Researcher: The target is methylglyoxal synthase from Pseudomonadota, with the sequence: MSHSPETPPRMTIGLVAHDGQKRAMGQWVAANATVLGHHALVATGTTARVLKEQNPTFDITGLKSGPFGGDQQLGALIAEGHLDCLIFFVDPMEPQPHDVDVKALIRLAQVHEIPAACNRATADLMITSPLFGVLRAGSFPPAEERFAVYANRKV

The starting minibinder is: SSEREIYRGAILMLYMNKVGSNPEDVKELSKILKKSNDPKKLEEVREEALKFLDKHGVGDDKELRELIEKLIKAN

Backbone model:
């Protein structure tokens, strides 16, 4: 055991929630502290404040609040390879017109091939995947390499 | 800077809204805009971004042009 081949890389995870889902996201983060506590969390301003209140020991960086800053910053982080996955708790029952632009962010995540979850169920699947913590934004190593990282090593 | 990040993100999102999200085109625009992190390349970014917008039929779009100028003038 003295030669553990590797530790999963620390990821930067984008967290966004519509107003009605911010408290649920904070609870979800706390419930998954073992996995998420090893990563850097980035959230839009109001979401970051709620998450910090519920999870004061986490490494959480808050982006700007409101309609003119945070989602644009997050979009740039995705496009520039600084975000490794996106978790977005969408409120299907009461989306607000001036809330974060779900469509644009998901399209950027698709273009740049980072994992994106748009609800809690998908986020749960994402963070329990053997691939979680080994994927990198904008680049996917050959499947052999990704599987080897889970089994015993790094590339 | 965070101000430049905002403008780069805004340009990408508005471009995709007006034109579409062809992956190669979005990645090309993103690479052009990312050069704005180097102050010595700001004029190059302006020229390349405007040429890109022209190629994709939105070179005269006032909102996109305004955002590019804000990106160039940001601190």
């Amino acid at each position: 055991m003295s030669h553990s081949p590797e530790t999963p890389p620390r990821m930067t995870i984008g967290l966004v929630a519509h107003d009605g889902q911010k408290r649920a996201m904070g609870q979800w983060v706390a419930a998954n502290a073992t996995v998420l506590g090893h990563h850097a969390l980035v959230a839009t301003g109001t979401t970051a404040r709620v998450l910090k209140e519920q999870n004061p020991t986490f490494d959480i960086t808050g982006l700007k609040s409101g309609p003119f800053g945070g989602d644009q910053q997050l979009g740039a982080l995705i496009a520039e390879g600084h975000l490794d996955c996106l978790i977005f708790f969408v409120d299907p029952m009461e989306p607000q017109p001036h809330d974060v632009d779900v469509k644009a962010l998901i399209r950027l995540a698709q273009v740049h091939e980072i994992p994106a979850a748009c609800n809690r169920a998908t986020a749960d699947l994402m963070i329990t995947s053997p691939l979680f913590g080994v994927l990198r934004a904008g680049s996917f190593p050959p499947a052999e390499e990704r599987f080897a990282v889970y089994a015993n090593r790094k590339v | 800077s965070s101000e430049r990040e905002i403008y780069r993100g805004a340009i990408l999102m508005l471009y995709m809204n007006k034109v579409g999200s062809n992956p190669e085109d979005v990645k090309e625009l993103s690479k052009i805009l990312k050069k704005s992190n180097d102050p010595k390349k700001l004029e190059e970014v302006r020229e390349e971004a405007l040429k890109f917008l022209d190629k994709h039929g939105v070179g005269d779009d006032k909102e996109l042009r305004e955002l590019i100028e804000k990106l160039i003038k940001a601190n």

Modeller: Every structure and binding outcome here is a computed prediction, not a measurement.

Researcher: Would you expect Ser2Asn and Gly9Glu in the binder to destabilise the complex?

Modeller: Yes, the complex is likely much destabilised. In the binder's first helix, Ser2 grazes target Lys64 and Gln73, and Gly9 grazes target Gln72 and Ala76. The mutant cannot be placed reliably. Glycine has no side chain, so a charged glutamate may not fit in its place.

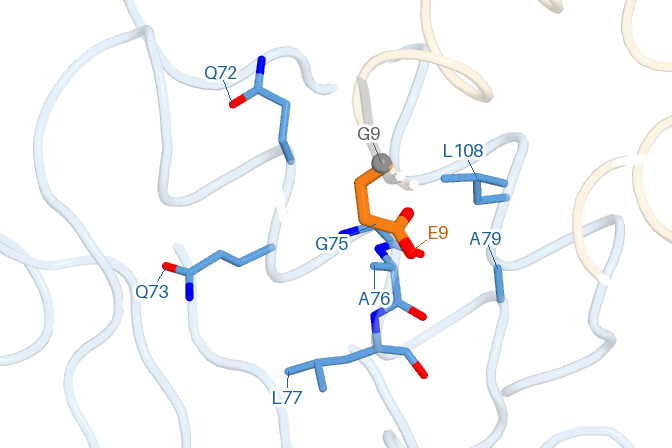
Gly9Glu overlaid on the earlier pose, with the old residue gray, the new one orange, and target residues including Gln72 and Ala76 blue. Throughout, dashed lines are the polar contacts of just the one model drawn; the description keeps to bonds found in a majority of the models.

Researcher: How do Gly9Thr, Asn17Gln and Ser21Trp alter the interaction?

Modeller: The predicted interaction is greatly diminished. Binder Asn17 originally brushes target Arg107, as does Ser21 in the binder's loop, which also reaches target Val111. No convincing arrangement remains. Branched threonine may crowd the target helix, though the bulky tryptophan could also be responsible.

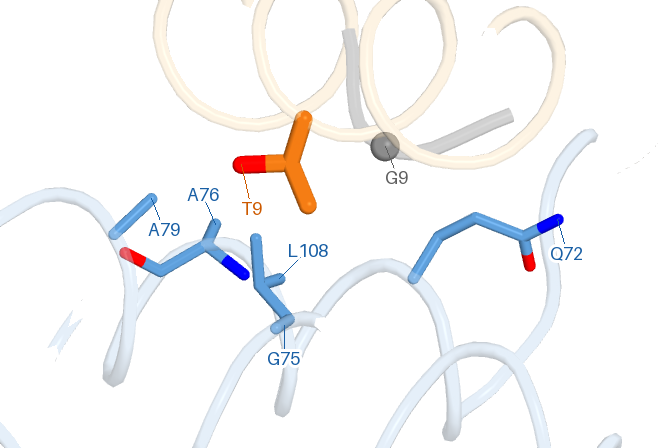
Gly9Thr beside target Gln72, Gly75 and Ala76.

Researcher: Tighter or looser binding after Gly9Ala and Asn17Glu?

Modeller: Far looser, by prediction, with no dependable placement. A glutamate near target Arg107 looks chemically reasonable, so I suspect that even alanine's methyl group is too much at binder position 9. The pair cannot prove that.

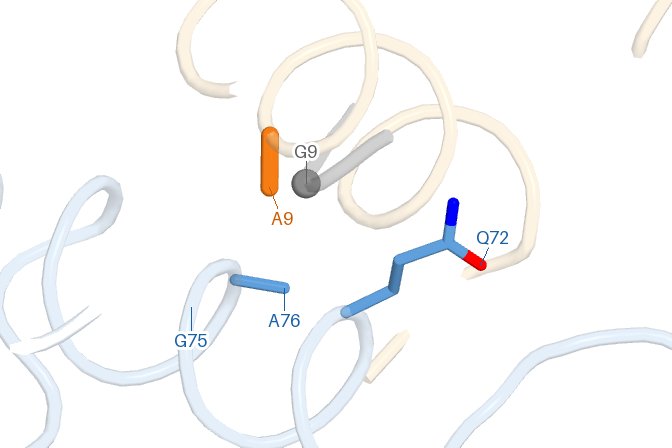
Gly9Ala with target Gln72, Gly75 and Ala76.

Researcher: Will the target be bound less tightly after Ile6Thr and Ala10Met?

Modeller: Yes, much less tightly in the prediction. On the binder's first helix, Ile6 rests against target Gly69 and Gln73, while Ala10 just reaches target Gln72. The mutant's position is uncertain. Threonine gives up nonpolar surface, and methionine may need more room than is available.

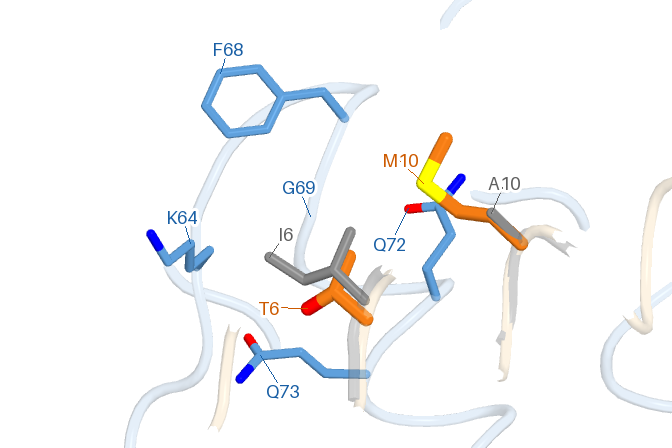
Ile6Thr and Ala10Met overlaid on the earlier pose, near target Gly69, Gln72 and Gln73.

Researcher: Would Met16Gln, Ser21Arg and Asn37Lys destabilise the complex?

Modeller: Yes, probably severely. Binder Met16 lies against target Arg107 and Leu108, with a backbone hydrogen bond to that arginine, while Asn37 in the binder's second helix has no lasting contact. No reliable complex emerges afterwards. Polar glutamine may suit the leucine poorly, and the new loop arginine may repel target Arg107.

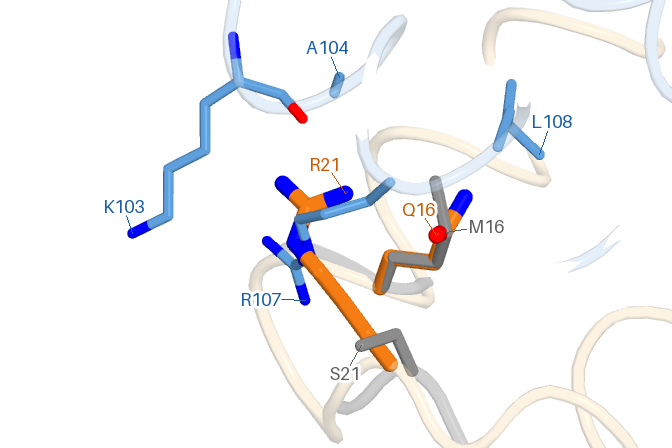
Met16Gln and Ser21Arg overlaid on the earlier pose, near target Arg107 and Leu108.

Researcher: What do Glu5Thr and Val26Ser do to the interaction?

Modeller: It is predicted to be diminished. Binder Glu5 hydrogen-bonds to target Gln73, whereas the shorter threonine only leans on it. In the binder's second helix, Val26 sits against target Val111, which serine scarcely reaches. Losing either the polar bond or the hydrophobic contact could account for the decline.

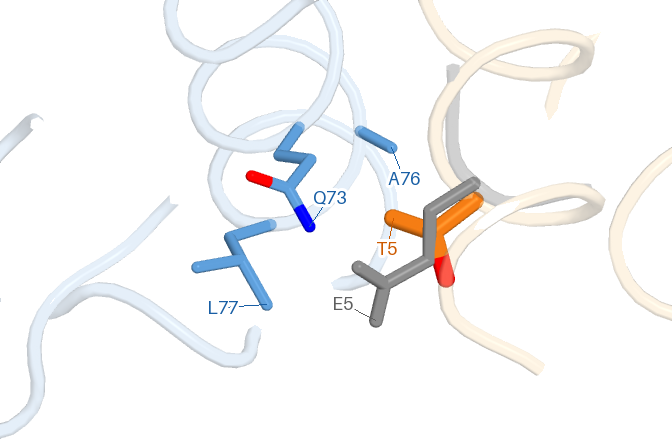
Glu5Thr beside target Gln73, Ala76 and Leu77.

Researcher: Is binding tighter or looser with Glu5Phe and Pro23Ala?

Modeller: Much looser, as modelled. Binder Phe5 spreads over target Gln73, Ala76, Leu77 and Glu80, and Ala23 meets target Val111 more fully than proline does. Binder Ala10 and Met13 also gain contact with target Gln72 and Asp71, respectively. However, the hydrogen bond to target Gln73 disappears, and binder Ile6 leaves target Gly69. The contacts do not readily explain so large a drop.

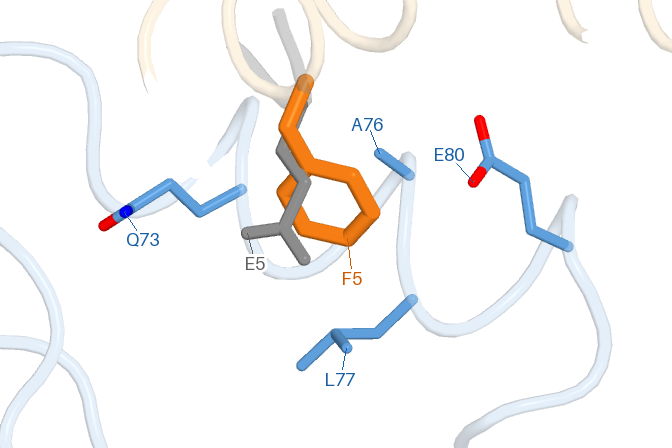
Glu5Phe with target Gln73, Ala76, Leu77 and Glu80.

Researcher: Is the target held less tightly after Ile6Val, Ala10Ser and Leu12Tyr?

Modeller: No, it is predicted to be held more tightly, and this mutant becomes the running best, carrying all three substitutions forward. In the binder's first helix, Leu12 only skims target Ala79. Tyrosine lies across target Ala76, Ala79 and Glu80 and hydrogen-bonds to that glutamate. Binder Val6 keeps the isoleucine's contacts and adds target Lys64, Ser10 stays marginal at target Gln72, and binder Lys27 leaves target Val111. A ring covering small alanines, with a hydroxyl for the acid, plausibly explains the gain, although tyrosine is not tested alone.

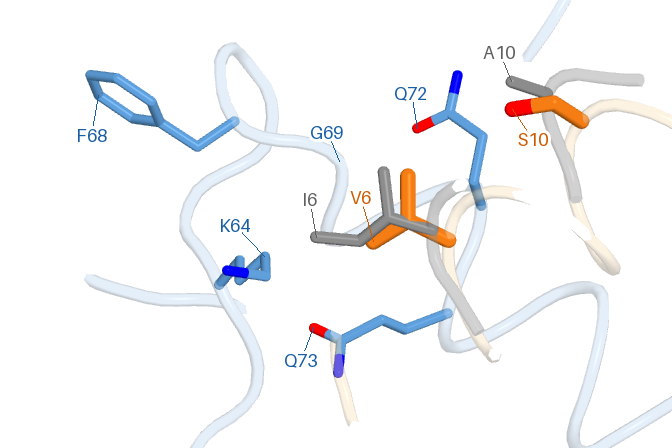
Ile6Val and Ala10Ser near target Lys64, Gly69, Gln72 and Gln73.

Researcher: Would you expect Gly9Pro, Pro23Gly and Glu24Tyr to destabilise this new complex?

Modeller: Yes, it is likely far less stable, and its geometry becomes unclear. Replacing binder Glu24 removes a like charge near target Glu144, which ought to help. But proline at binder position 9 may distort the first helix and crowd the target, while glycine at 23 may loosen the start of the second.

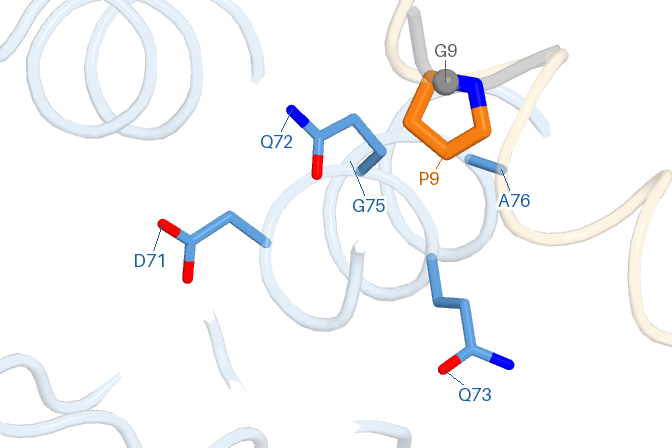
Gly9Pro overlaid on the earlier pose, near target Gln72, Gly75 and Ala76.

Researcher: How does the interaction change with Glu5Asn, Pro23Ile and Lys27Gln?

Modeller: The computed interaction is weaker than in the running best. Binder Asn5 retains the hydrogen bond to target Gln73, Ile23 settles against target Val111, and Gln27 brushes target His112. Binder Glu3 even gains a salt bridge to target Lys64. However, binder Ser30 loses its hydrogen bond to the backbone of target Ala79, which may outweigh those additions.

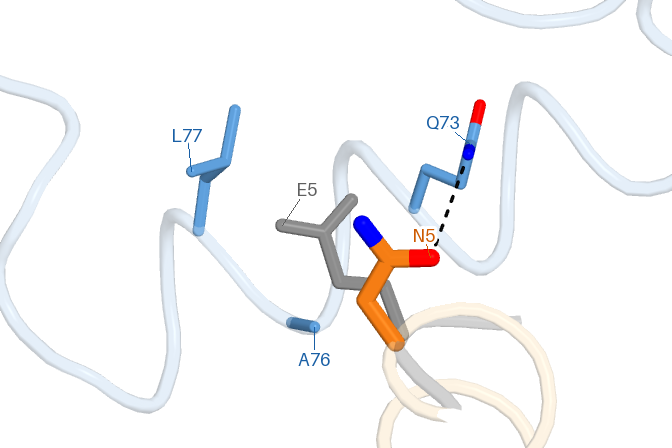
Glu5Asn beside target Gln73, Ala76 and Leu77.

Researcher: Tighter or looser after Glu5Asp, Arg8Gln and Met13Leu?

Modeller: Far looser is the prediction, with no trustworthy placement. In the running best, binder Arg8 forms a salt bridge with target Glu80, and Met13 nestles among target Gln72, Ala104, Leu105 and Leu108. Glutamine lacks the charge, branched leucine may fit less well than flexible methionine, and aspartate may fall short of target Gln73.

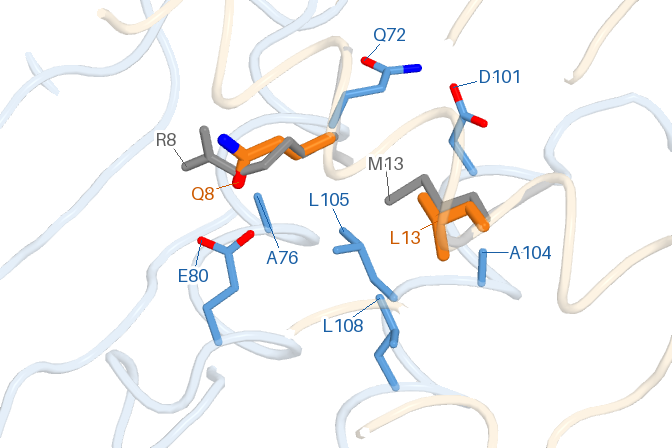
Met13Leu and Arg8Gln overlaid on the earlier pose, near target Glu80, Ala104, Leu105 and Leu108.

Researcher: Will Arg8His and Tyr12Phe leave the target less tightly bound?

Modeller: Yes, much less tightly, as predicted. Binder His8 contacts target Ala76 and Glu80, but offers the glutamate a hydrogen bond in place of the salt bridge. Binder Phe12, lacking the hydroxyl, loses its bond to that glutamate and lies against target Ala79 and Leu108. Binder Lys27 regains target Val111. I infer that charged and polar partners for target Glu80 matter, without knowing which loss costs more.

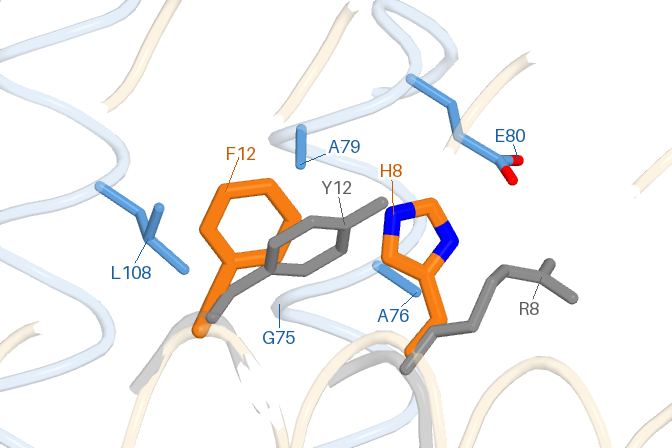
Tyr12Phe and Arg8His with target Ala76, Ala79, Glu80 and Leu108.

Researcher: Should Gly9Leu and Met13Leu destabilise the complex?

Modeller: Yes, a large destabilisation is likely, and no clear binding arrangement survives. Leucine adds considerable bulk where binder Gly9 faces target Gln72 and Ala76, and changes the shape presented to target Ala104 and Leu105 at binder position 13. Either could prevent the helix from seating.

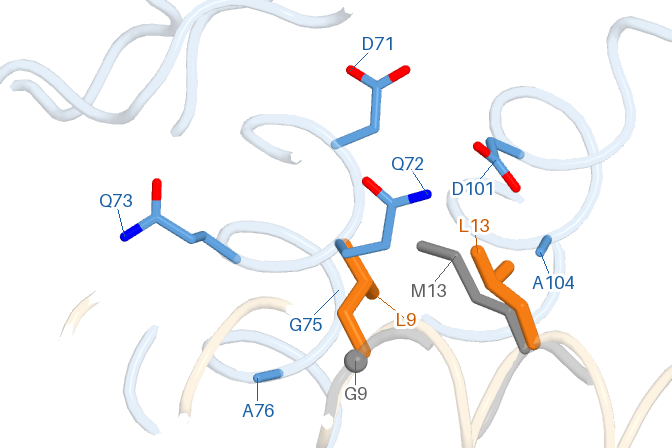
Met13Leu and Gly9Leu overlaid on the earlier pose, near target Gln72, Ala76 and Ala104.

Researcher: How do Ser21Glu and Glu24Phe affect the interaction?

Modeller: The predicted interaction is enhanced, and both substitutions join the running best. Binder Glu24 sits near the like charge of target Glu144, whereas phenylalanine fits against target Val111, Ala143, Glu144 and Phe147. Binder position 21 trades faint contact with target Arg107 and Val111 for faint contact with target Phe147. Binder Val26 also gains target Leu108, and Lys27 gains target Val111 and His112. Replacing repulsion with aromatic packing is the likely benefit, though the loop change may contribute.

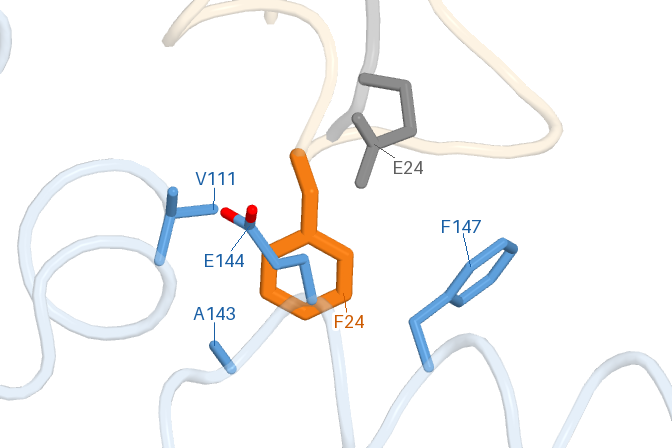
Glu24Phe with target Val111, Ala143, Glu144 and Phe147.

Researcher: Does binding tighten or loosen with Ser10Gln and Met13Lys?

Modeller: It is expected to loosen sharply. Binder Met13 now lies among target Gln72, Gly75, Ala104 and Leu105, while Ser10 hardly meets target Gln72. The mutant has no well-defined position. Burying lysine's charge in that largely nonpolar site is probably costly, and the larger glutamine may add crowding.

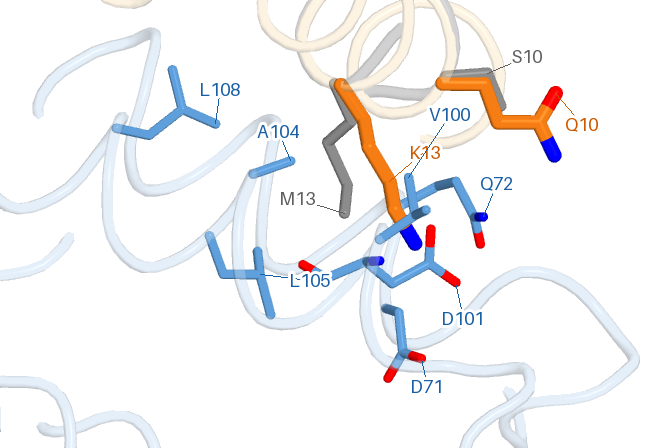
Met13Lys and Ser10Gln overlaid on the earlier pose, near target Gln72, Ala104 and Leu105.

Researcher: Will the target be bound less tightly after Phe24Asn and Lys27Asn?

Modeller: Yes, less tightly, according to the prediction. Binder Asn24 keeps none of the ring's steady contacts. Binder Lys27 rests on target Val111 and His112 and forms a salt bridge with target Glu144, but asparagine merely grazes the histidine. Binder Val26 loses target Leu108, and Ser30 loses its bond to target Ala79. Binder Met13 regains target Leu108, and binder Asn17 and Glu21 form polar links to target Arg107, apparently without making up the difference.

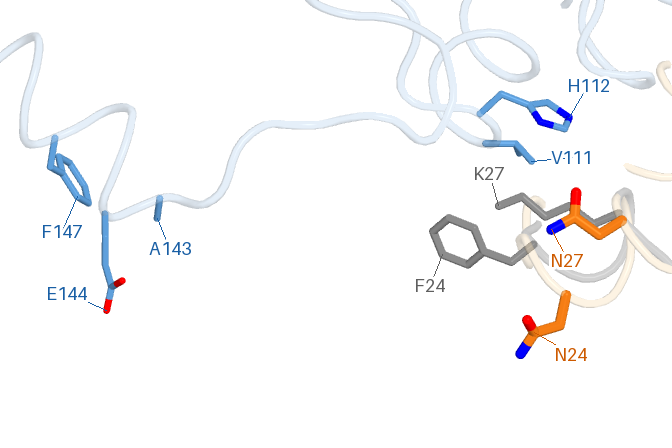
Lys27Asn and Phe24Asn near target Val111, His112, Glu144 and Phe147.

Researcher: Would you expect Tyr12Pro, Pro23Ile and Lys27Met to destabilise the complex?

Modeller: Yes, likely by a wide margin, leaving no credible placement. Proline removes the binder's ring and hydroxyl from beside target Glu80 and may kink the first helix. Methionine cannot keep the salt bridge to target Glu144. Any effect of isoleucine near target Val111 cannot be separated from these.

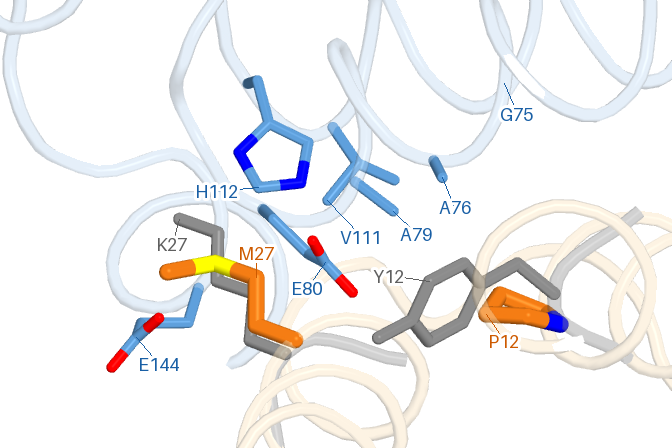
Lys27Met and Tyr12Pro overlaid on the earlier pose, near target Ala79, Glu80, His112 and Glu144.

Researcher: Which design is best overall?

Modeller: The one carrying Ile6Val, Ala10Ser, Leu12Tyr, Ser21Glu and Glu24Phe. It is predicted to bind far better than the start, with a confidently modelled interface. Its sequence is: SSEREVYRGSIYMLYMNKVGENPFDVKELSKILKKSNDPKKLEEVREEALKFLDKHGVGDDKELRELIEKLIKAN

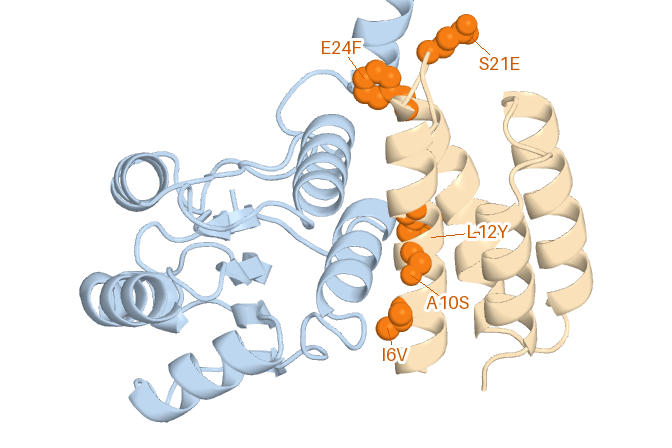
The whole final complex, with the target pale blue, the binder pale orange, and side chains that differ from the start as orange spheres.

Researcher: What does this target want from a binder?

Modeller: On the binder's first helix, the predictions favor Arg8 and Tyr12 as charged and hydrogen-bonding partners for target Glu80, and flexible, nonpolar Met13 and Met16 against the target surface around Ala104, Leu105 and Leu108. Binder Glu5 supplies a hydrogen bond to target Gln73, beside the compact, hydrophobic Val6.

On the binder's second helix, they favor aromatic Phe24 by target Phe147, hydrophobic Val26 by target Val111, positive Lys27 by target Glu144, and Ser30 bonding to the backbone of target Ala79.

Because the substitutions come in groups, these individual roles are inferences. Still, the predictions argue against an acid facing target Glu144, proline within the binder's first helix, and leucine or lysine at binder position 13. They most consistently favor keeping binder Gly9, since every mutant that replaces it, even with alanine, fares far worse.